Student: The target is a phage tail assembly protein from Pseudomonadota, possibly just one domain of it: MVAKITKPAGADEDKKDLPAWLKPGDGFVDVVLSRALDLSGSKTTVLRVREVTVDDQLTVEEMKGSEARKEISLFANLCEVSPADIAKLPLRDYARLQASLGVFTD
The starting binder is a nanobody, a single antibody domain that binds through three loops, CDR1 to CDR3: QVQLQESGGGLVQAGGSLRLSCAGSGRIPSGSLMAWFRQAPGKEREFVSSIAWGNGATVYRDSVKGRFTIARDNAANAVYLQMNSLKPEDTAVYYCAALVLSEVRTYWGQGTQVTVSS

Modelled complex:
Amino acid sequence: MVAKITKPAGADEDKKDLPAWLKPGDGFVDVVLSRALDLSGSKTTVLRVREVTVDDQLTVEEMKGSEARKEISLFANLCEVSPADIAKLPLRDYARLQASLGVFTD
Amino acid sequence: QVQLQESGGGLVQAGGSLRLSCAGSGRIPSGSLMAWFRQAPGKEREFVSSIAWGNGATVYRDSVKGRFTIARDNAANAVYLQMNSLKPEDTAVYYCAALVLSEVRTYWGQGTQVTVSS
């Protein structure tokens, strides 16, 4: 007979446990890339994502293009890199950027 | 698919208080910013306050700090704006907005009129 296992009180239900590749700071989060990448001629291992504001979203929302292209532009603005730099990220690293927004809103 | 409806506006004397409510229909993702904007006649719509839907972090326009308080109730799918020490310059149509970051899209309510007489 297999008994059901219940979580102990105080088990990891808190979102405050972040992946090792998210490094929060004051008004930003540093995103560690899965490997060094050449972004506009610089070897880059970390992208700093500044805290998103209402104005940041409204600015990119007004652009023409798909939802995906607007999101690329949002990250470009937050990281202070070109949209082309964001667009060439491996999907694994792009997903790390997507997760970083949760640091500011969750 | 988020729909927003503001209520609680009206006419009030300077120094008075009002509490605005914003009721959402449809699920608001945790990665959203909820905000109040206002627009006075002949002026551009301006930011008033925001609250992060997931963690409750707040931002205020400088001119309303200490007088206005934004709050959220995730279970009621609602956002509120408590407005104290109202001034004639606070007269405007107040809009509730849901900024859904994952969609890069803002959902707007229809607005509620706030009029502060001297």
Where do the two meet?

Tutor: Both chains are numbered sequentially from their first residue, so the nanobody numbers follow no antibody scheme. On the target, the site combines a helical stretch around Val54, Gln57, Leu58 and Glu61, a second one from Glu67 to Leu74, the C-terminal segment from Gln98 to Asp106, and the N-terminal loop. The binder's CDR3 lies along the first two, with its Leu99 and Leu101 on Val54, Gln57 and neighbours. CDR1 and CDR2 reach the C-terminal end, and framework residues Phe37 and Phe47 add greasy contacts at Val54. The structures and the binding effects discussed here all come from a prediction model; none has been measured in a laboratory.

Student: The first trial is in CDR3. Assume R105L were introduced. Is binding to the target predicted to drop?

Tutor: Yes, it's predicted to drop, and by a lot, so the parent sequence stays as it is. The binder's Arg105 uses its backbone to hydrogen-bond the target's Gln57. With leucine, the model finds no dependable placement for the binder. Leucine has the same backbone, so that bond doesn't explain the loss. Removing a positive charge near a glutamate-rich surface may contribute.

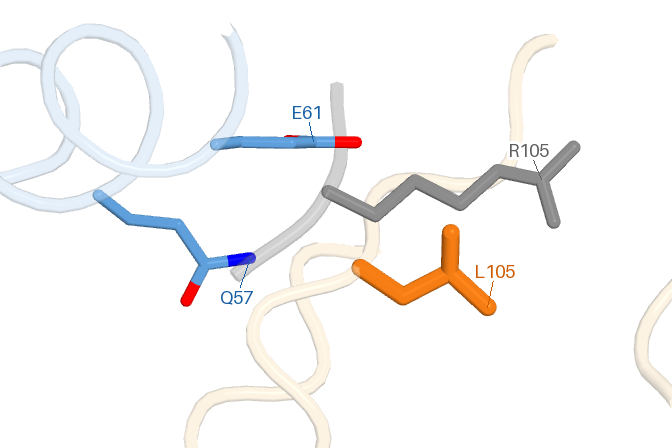
R105L in close-up, with the old side chain in gray, the new one in orange, and the target's Gln57 and Glu61 in blue. Each close-up shows one of several predicted models, with close polar atoms joined by dashes; the discussion ignores those that don't recur across predictions.

Student: Now CDR2. True or false: with N55Y, the binder is predicted to bind the target less well than the parent sequence does.

Tutor: True, it is predicted to bind far less well, and the change is dropped. In the parent, Asn55 sits against the target's Thr105 and Asp106. Its side chain hydrogen-bonds the backbone of Phe104, and its own backbone pairs with that of Thr105. The tyrosine version gives no reliable complex. A likely reason is size: a bulky ring replaces a small polar side chain in a close-fitting spot.

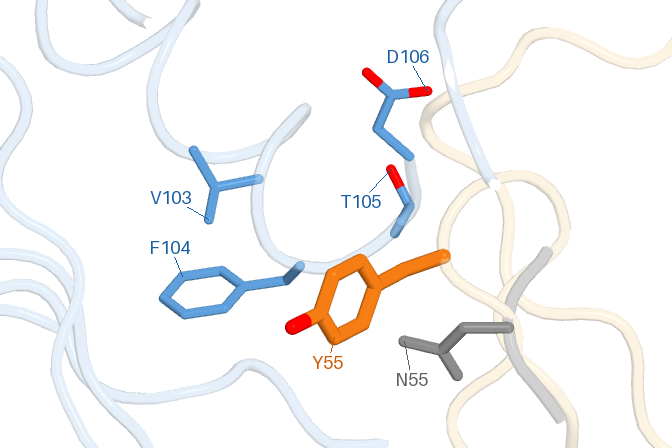
N55Y in close-up, with the target's Val103, Phe104, Thr105 and Asp106.

Student: In CDR1, I only have budget for variants predicted to improve binding. Does G31H qualify?

Tutor: It qualifies; predicted binding goes up, and histidine joins the parent sequence. Gly31 has only marginal contact with the target's Thr105 and Asp106. His31 packs against Gly102 and hydrogen-bonds Asp106. The plausible reason is that glycine has no side chain to offer, while histidine brings a polar ring that can meet an acidic residue.

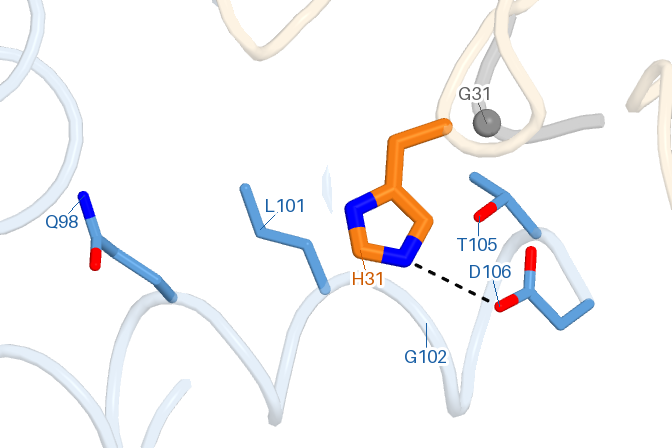
G31H in close-up, with the target's Gln98, Leu101, Gly102, Thr105 and Asp106.

Student: Should V100T/L101W go into the affinity-maturation round, going by the predictions?

Tutor: No; the pair seems to undermine binding severely, and the parent sequence is unchanged. In CDR3, Val100 only grazes the target's Gln57, while Leu101 packs on Val52 and Gln57. With both changes, the model can't place the binder with confidence. Tryptophan may be too large for leucine's place, but the trial can't separate its effect from that of threonine.

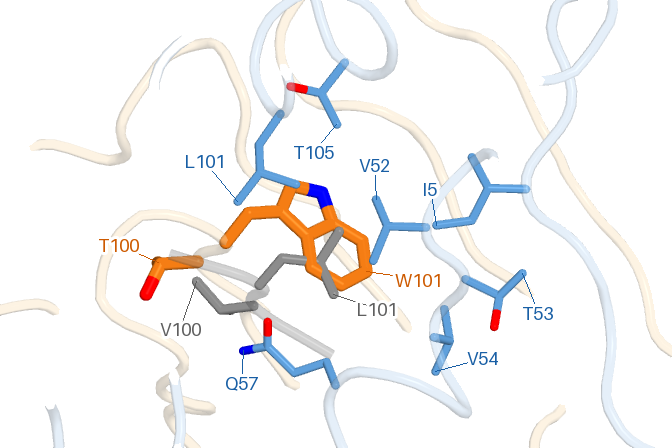
V100T/L101W in close-up, with the target's Ile5, Val52, Thr53, Val54, Gln57, Leu101 and Thr105.

Student: Rate S102T as positive, negative or null for predicted affinity.

Tutor: Negative, most likely, and strongly so; serine stays. Ser102, in CDR3, sits at the edge of the target's Glu67 and Glu71. Thr102 is just as peripheral, near Glu71 and the target's Leu101. The two side chains are similar and neither makes a firm contact, so the contacts don't explain so large a predicted loss.

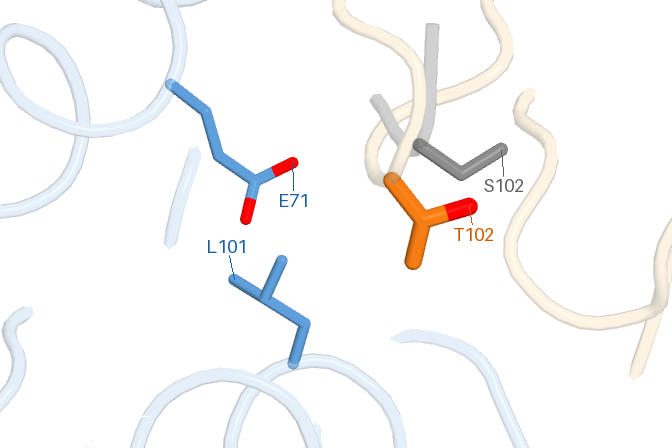
S102T in close-up, with the target's Glu71 and Leu101.

Student: Back to the neighbouring leucine. Assume L101F were introduced. Is binding predicted to drop?

Tutor: Yes, predicted to drop, plainly though not drastically, so Leu101 remains. Phe101 keeps leucine's packing on the target's Val52 and Gln57 and even adds Thr105. Meanwhile, the binder's Val104 loses its contact with Glu61. Perhaps the larger ring fits only by shifting the rest of the loop, so extra contact at one residue needn't mean a better interface.

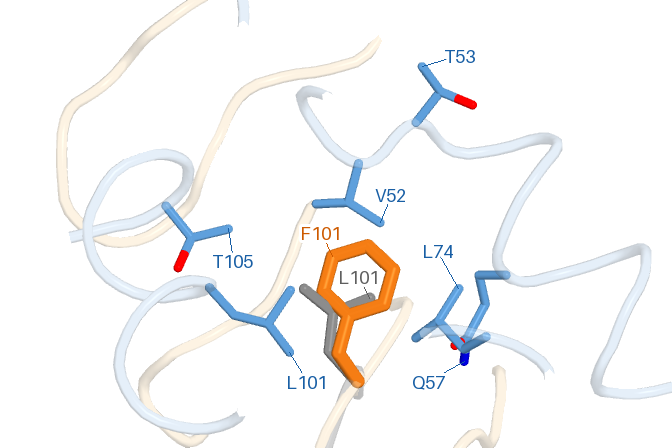
L101F in close-up, with the target's Val52, Thr53, Gln57, Leu74, Leu101 and Thr105.

Student: True or false: with S30H/V104I, the binder is predicted to bind less well than the parent sequence does.

Tutor: True, it's predicted to bind far less well, and neither change is kept. On paper the contacts look good. His30, in CDR1, packs on the target's Asp106, which Ser30 hardly reaches. Ile104, in CDR3, keeps all of valine's packing on Val60, Glu61, Lys70 and Glu71, and His31 gains a hydrogen bond to Thr105. Nothing in these contacts accounts for the loss, and the pair can't show which change is responsible.

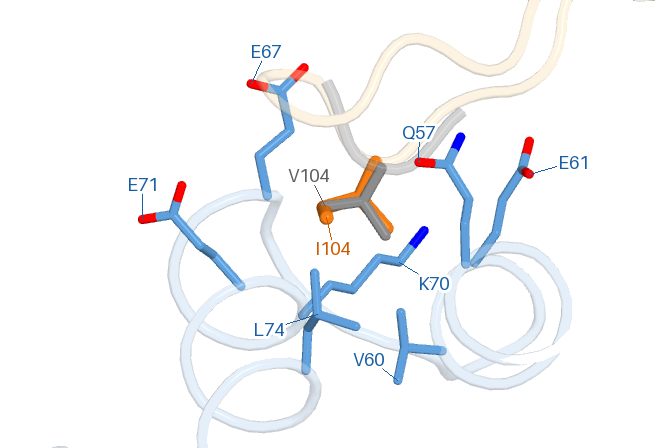
V104I in close-up, with the target's Gln57, Val60, Glu61, Glu67, Lys70, Glu71 and Leu74.

Student: I only have budget for predicted improvements. Does S102R qualify?

Tutor: It qualifies; predicted binding goes up, and arginine enters the parent sequence. Ser102 lies at the fringe of the target's Glu67 and Glu71, and Arg102 packs on Gln98 instead. A positive charge in this acidic neighbourhood is a reasonable explanation, although the model shows no direct salt bridge.

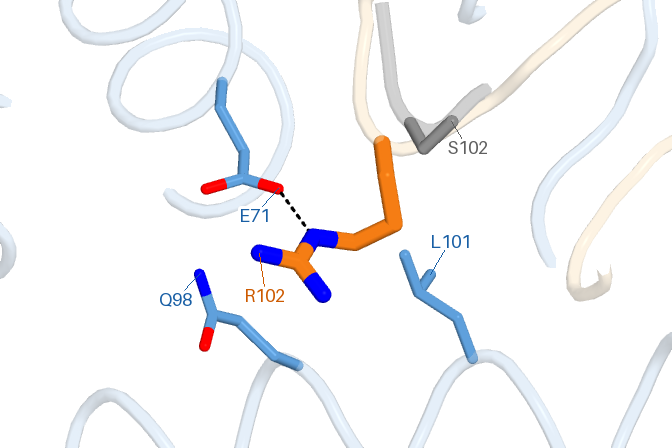
S102R in close-up, with the target's Glu71, Gln98 and Leu101.

Student: Should G54A/N55D, both in CDR2, go into the affinity-maturation round?

Tutor: No; the pair seems to undermine binding badly, so Gly54 and Asn55 stay. Both residues pair backbone to backbone with the target's Thr105, and the Asn55 side chain also bonds to the backbone of Phe104. With the two changes, no trustworthy complex emerges. Asp55 would put a negative charge close to the target's Asp106, which may repel it, but G54A could also be at fault.

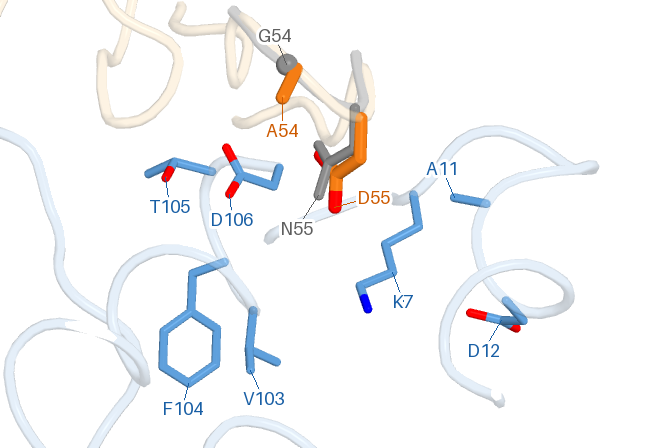
G54A/N55D in close-up, with the target's Lys7, Ala11, Asp12, Val103, Phe104, Thr105 and Asp106.

Student: Rate S32N/L99Y as positive, negative or null for predicted affinity.

Tutor: Negative, most likely, by a wide margin, and the parent sequence holds. Ser32, in CDR1, only skims the target's Thr105. Leu99, in CDR3, is more deeply involved, packing on Val54, Gln57 and Leu58. The model loses its confident placement when both change. A large ring with a polar hydroxyl may suit leucine's greasy spot poorly, though S32N is not cleared of blame.

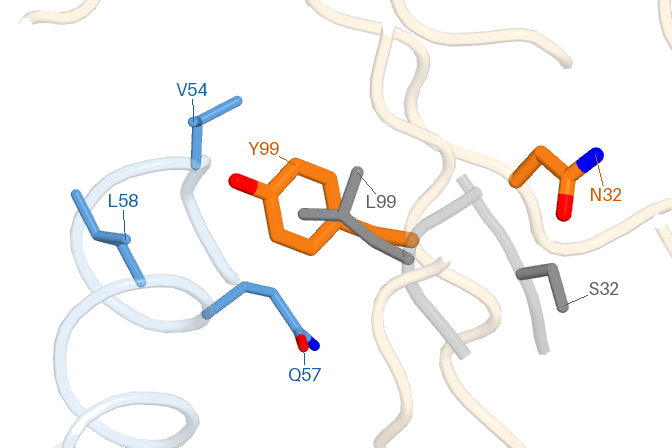
S32N/L99Y in close-up, with the target's Val54, Gln57 and Leu58.

Student: Assume L101S were introduced. Is binding predicted to drop?

Tutor: Yes, predicted to drop heavily, so leucine stays again. Ser101 hydrogen-bonds the target's Gln57 through both backbone and side chain, but it gives up leucine's packing on Val52 and Gln57. Other contacts go too: His31 loses the target's Leu101 and the backbone of Gly102, and the binder's Leu33 loses Val54. The likely reason is that a small polar side chain can't replace leucine's greasy bulk here, even with new hydrogen bonds.

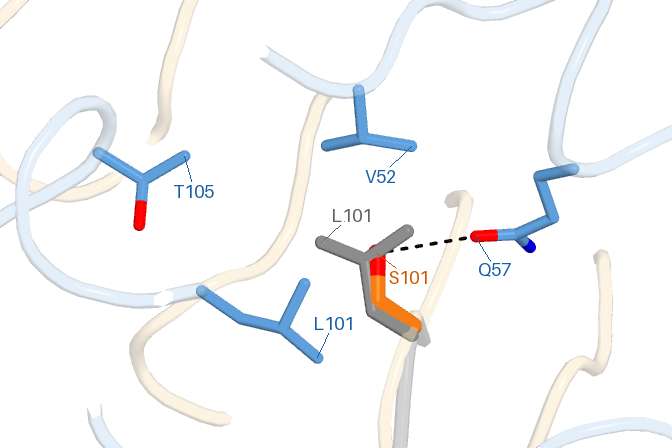
L101S in close-up, with the target's Val52, Gln57, Leu101 and Thr105.

Student: True or false: with L99F, the binder is predicted to bind less well than the parent sequence does.

Tutor: True, far less well by the prediction, and the change is discarded. Leu99 packs on the target's Val54, Gln57 and Leu58; with phenylalanine, the predicted complex is no longer dependable. Phenylalanine is as greasy as leucine, so size and shape are the likelier problem. This change stands alone, so an aromatic ring at 99 looks unfavourable in its own right.

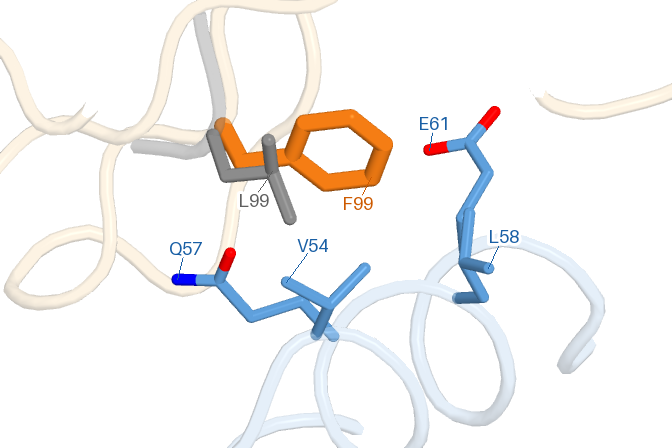
L99F in close-up, with the target's Val54, Gln57, Leu58 and Glu61.

Student: I only have budget for predicted improvements. Does L33M/L99V qualify?

Tutor: It qualifies; predicted binding goes up, and both changes are carried forward. Met33, in CDR1, packs on the target's Thr53 as well as Val54. Val99 keeps Val54 and Gln57 but gives up Leu58. Elsewhere, the binder's Phe47 gains Ala3, its Leu101 gains the target's Leu101, and its Glu103 no longer sits near the like-charged Glu67. Val104 loses Val60 and Glu61. A flexible methionine beside a slimmer valine may fit this greasy patch better, but the gain belongs to the pair.

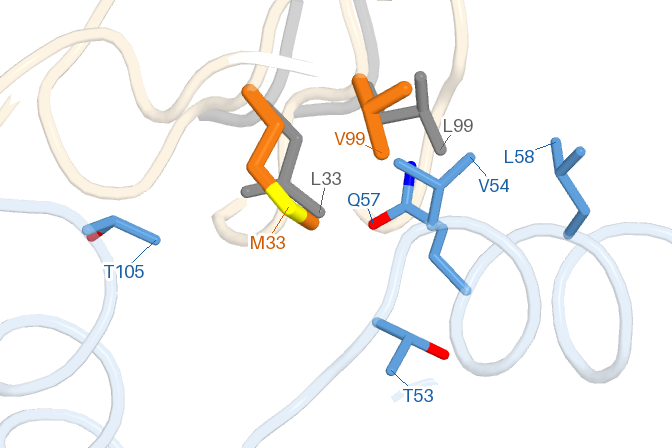
L33M/L99V in close-up, with the target's Thr53, Val54, Gln57, Leu58 and Thr105.

Student: Should H31N go into the affinity-maturation round?

Tutor: No; it seems to undermine binding strongly, so histidine remains. In the current parent, His31 packs on the target's Leu101 and Gly102 and hydrogen-bonds the Gly102 backbone and Asp106. Asn31 barely meets Thr105 and Asp106. Ser30 gains a bond to Asp106, but Phe47, Ala57 and Thr58 lose contacts with the N-terminal loop. Asparagine is polar too, so its smaller size and missing ring are the probable shortfall.

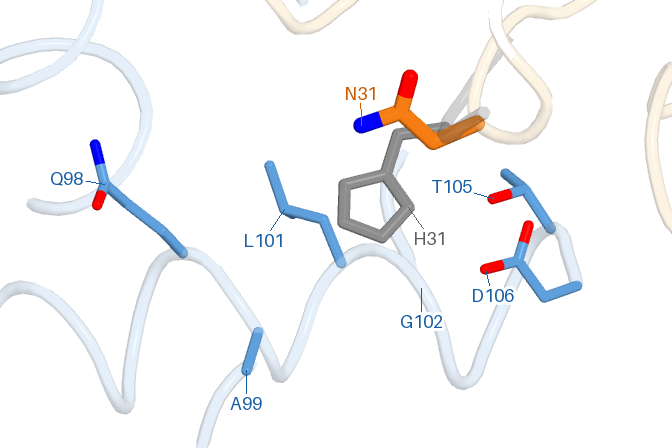
H31N in close-up, with the target's Gln98, Ala99, Leu101, Gly102, Thr105 and Asp106.

Student: Rate M33D as positive, negative or null for predicted affinity.

Tutor: Negative, most likely, and severely; methionine is retained. Met33 packs on the target's Thr53 and Val54, and with aspartate the model yields no believable complex. The probable reason is charge: aspartate is short and negative, a poor substitute for a greasy side chain resting on valine.

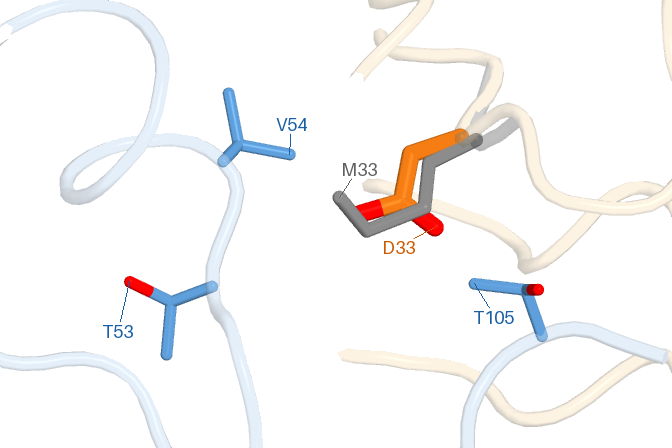
M33D in close-up, the variant laid onto the earlier design's pose, with the target's Thr53, Val54 and Thr105.

Student: Assume S50E/T58E, both in CDR2, were introduced. Is binding predicted to drop?

Tutor: Yes, predicted to drop, plainly rather than drastically, and the parent sequence is unchanged. Glu50 improves on Ser50's slight contact, packing on the target's Val54 and hydrogen-bonding its backbone. Glu58, however, loses both of Thr58's hydrogen bonds to the backbone of Thr6. Phe47 also leaves Ala3 and Val54, and Val59 leaves Ala3. The lost hold on the N-terminal loop may outweigh the gain at 50, but the two effects aren't separated.

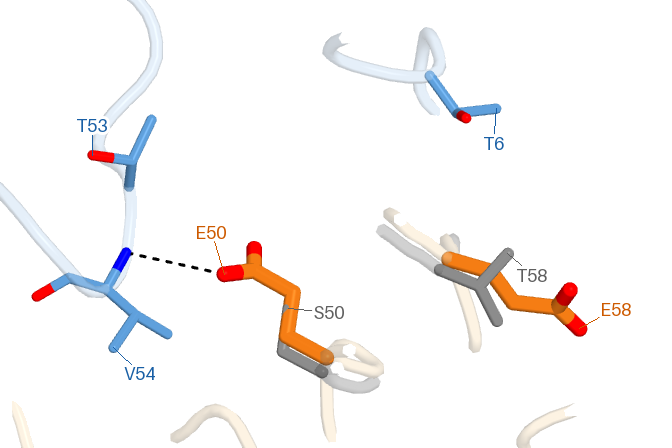
S50E/T58E in close-up, with the target's Thr6, Thr53 and Val54.

Student: True or false: with R102Y, the binder is predicted to bind less well than the parent sequence does.

Tutor: True, far less well by the prediction, so Arg102 stays. In the current parent it lies at the margin of the target's Glu67 and Glu71, and the tyrosine version has no well-defined complex. Losing the positive charge beside those glutamates is a sensible suspect, though such light contacts can't prove it.

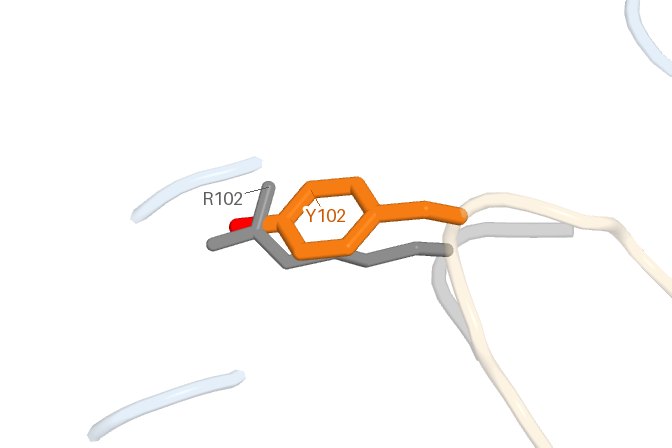
R102Y in close-up, the variant laid onto the earlier design's pose, with no target residue close enough to be drawn.

Student: I only have budget for predicted improvements. Does H31P qualify?

Tutor: It doesn't; predicted binding goes down sharply, and His31 is kept. Pro31 holds no lasting contact with the target, so the packing on Leu101 and Gly102 and the hydrogen bonds to Gly102 and Asp106 all vanish. Val104 regains Glu61, which evidently isn't enough. Proline's side chain can't hydrogen-bond, which probably explains part of the loss.

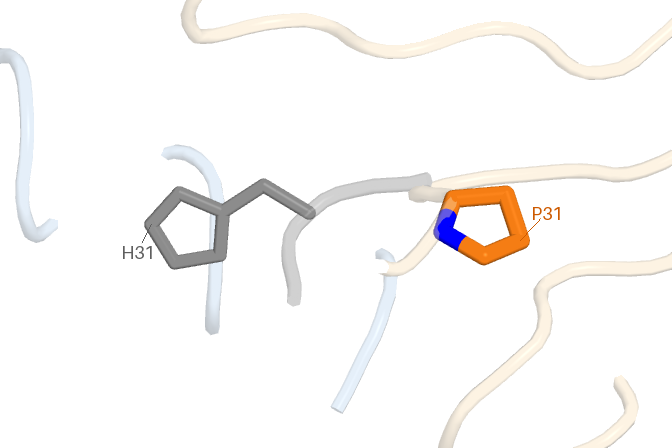
H31P in close-up, the old binder laid onto the new pose, with no target residue close enough to be drawn.

Student: Should G54F/N55K go into the affinity-maturation round?

Tutor: Optional; binding seems unaffected, and the parent sequence is kept. Phe54 and Lys55 preserve the backbone pairing with the target's Thr105. Lys55 still packs on Thr105 and Asp106, and its side chain bonds to the backbone of Val103 instead of Phe104. Against that, Phe47 loses Ala3, Ala57 loses Lys7, and Thr58 loses its backbone pairing with Thr6. Lysine's positive charge probably suits Asp106, which may offset those losses.

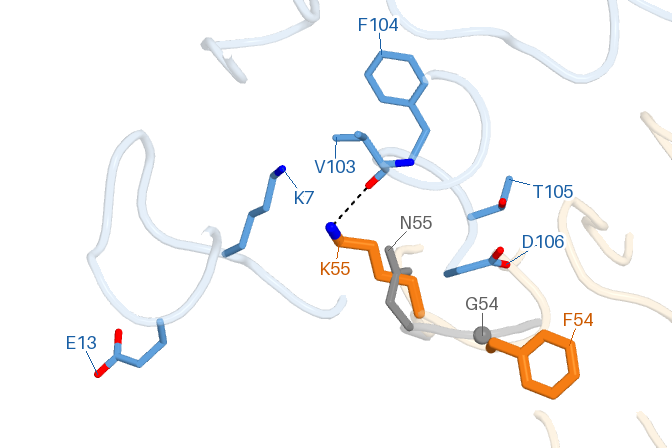
G54F/N55K in close-up, with the target's Lys7, Glu13, Val103, Phe104, Thr105 and Asp106.

Student: Which sequence is the overall best, then?

Tutor: It is the parent sequence as it now stands, with G31H, S102R, L33M and L99V, and it is predicted to bind far better than the starting design: QVQLQESGGGLVQAGGSLRLSCAGSGRIPSHSMMAWFRQAPGKEREFVSSIAWGNGATVYRDSVKGRFTIARDNAANAVYLQMNSLKPEDTAVYYCAAVVLREVRTYWGQGTQVTVSS

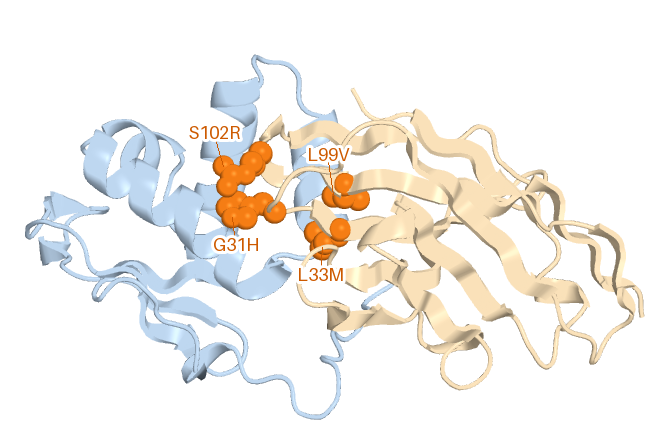
The whole final complex, with the target in pale blue, the binder in pale orange, and the side chains that differ from the start as orange spheres.

Student: What does this target want from a binder?

Tutor: The predictions favor a greasy centre with polar, well-matched edges. At the centre, binder positions 33, 99 and 101 meet the target's Val52, Thr53, Val54 and Gln57, helped by Phe37 and Phe47. Position 33 suits leucine or methionine, not aspartate. Position 99 suits leucine or valine, and phenylalanine alone is enough to spoil it. Position 101 favors leucine: phenylalanine is worse, serine much worse, and tryptophan fails in a pair.

At the C-terminal end, histidine at 31 is favored for reaching Leu101, Gly102 and Asp106; asparagine and proline lose that grip. Position 55 needs a side chain that fits beside Thr105 and Asp106. Asparagine works, lysine is tolerated alongside G54F, tyrosine fails, and aspartate is suspect, though tested only with G54A. Thr58 appears useful for holding the N-terminal loop, with glutamate there a doubtful choice.

Beside Glu67 and Glu71, arginine at 102 is favored over serine, threonine and tyrosine, and Arg105 is worth keeping because leucine fails there. Val104 and Thr106 also contact the glutamate-bearing helices; Thr106 is untested, and V104I fails only in a pair. Overall, avoid oversized rings in the centre, negative charge near the target's acids, and judging a change by its number of contacts alone.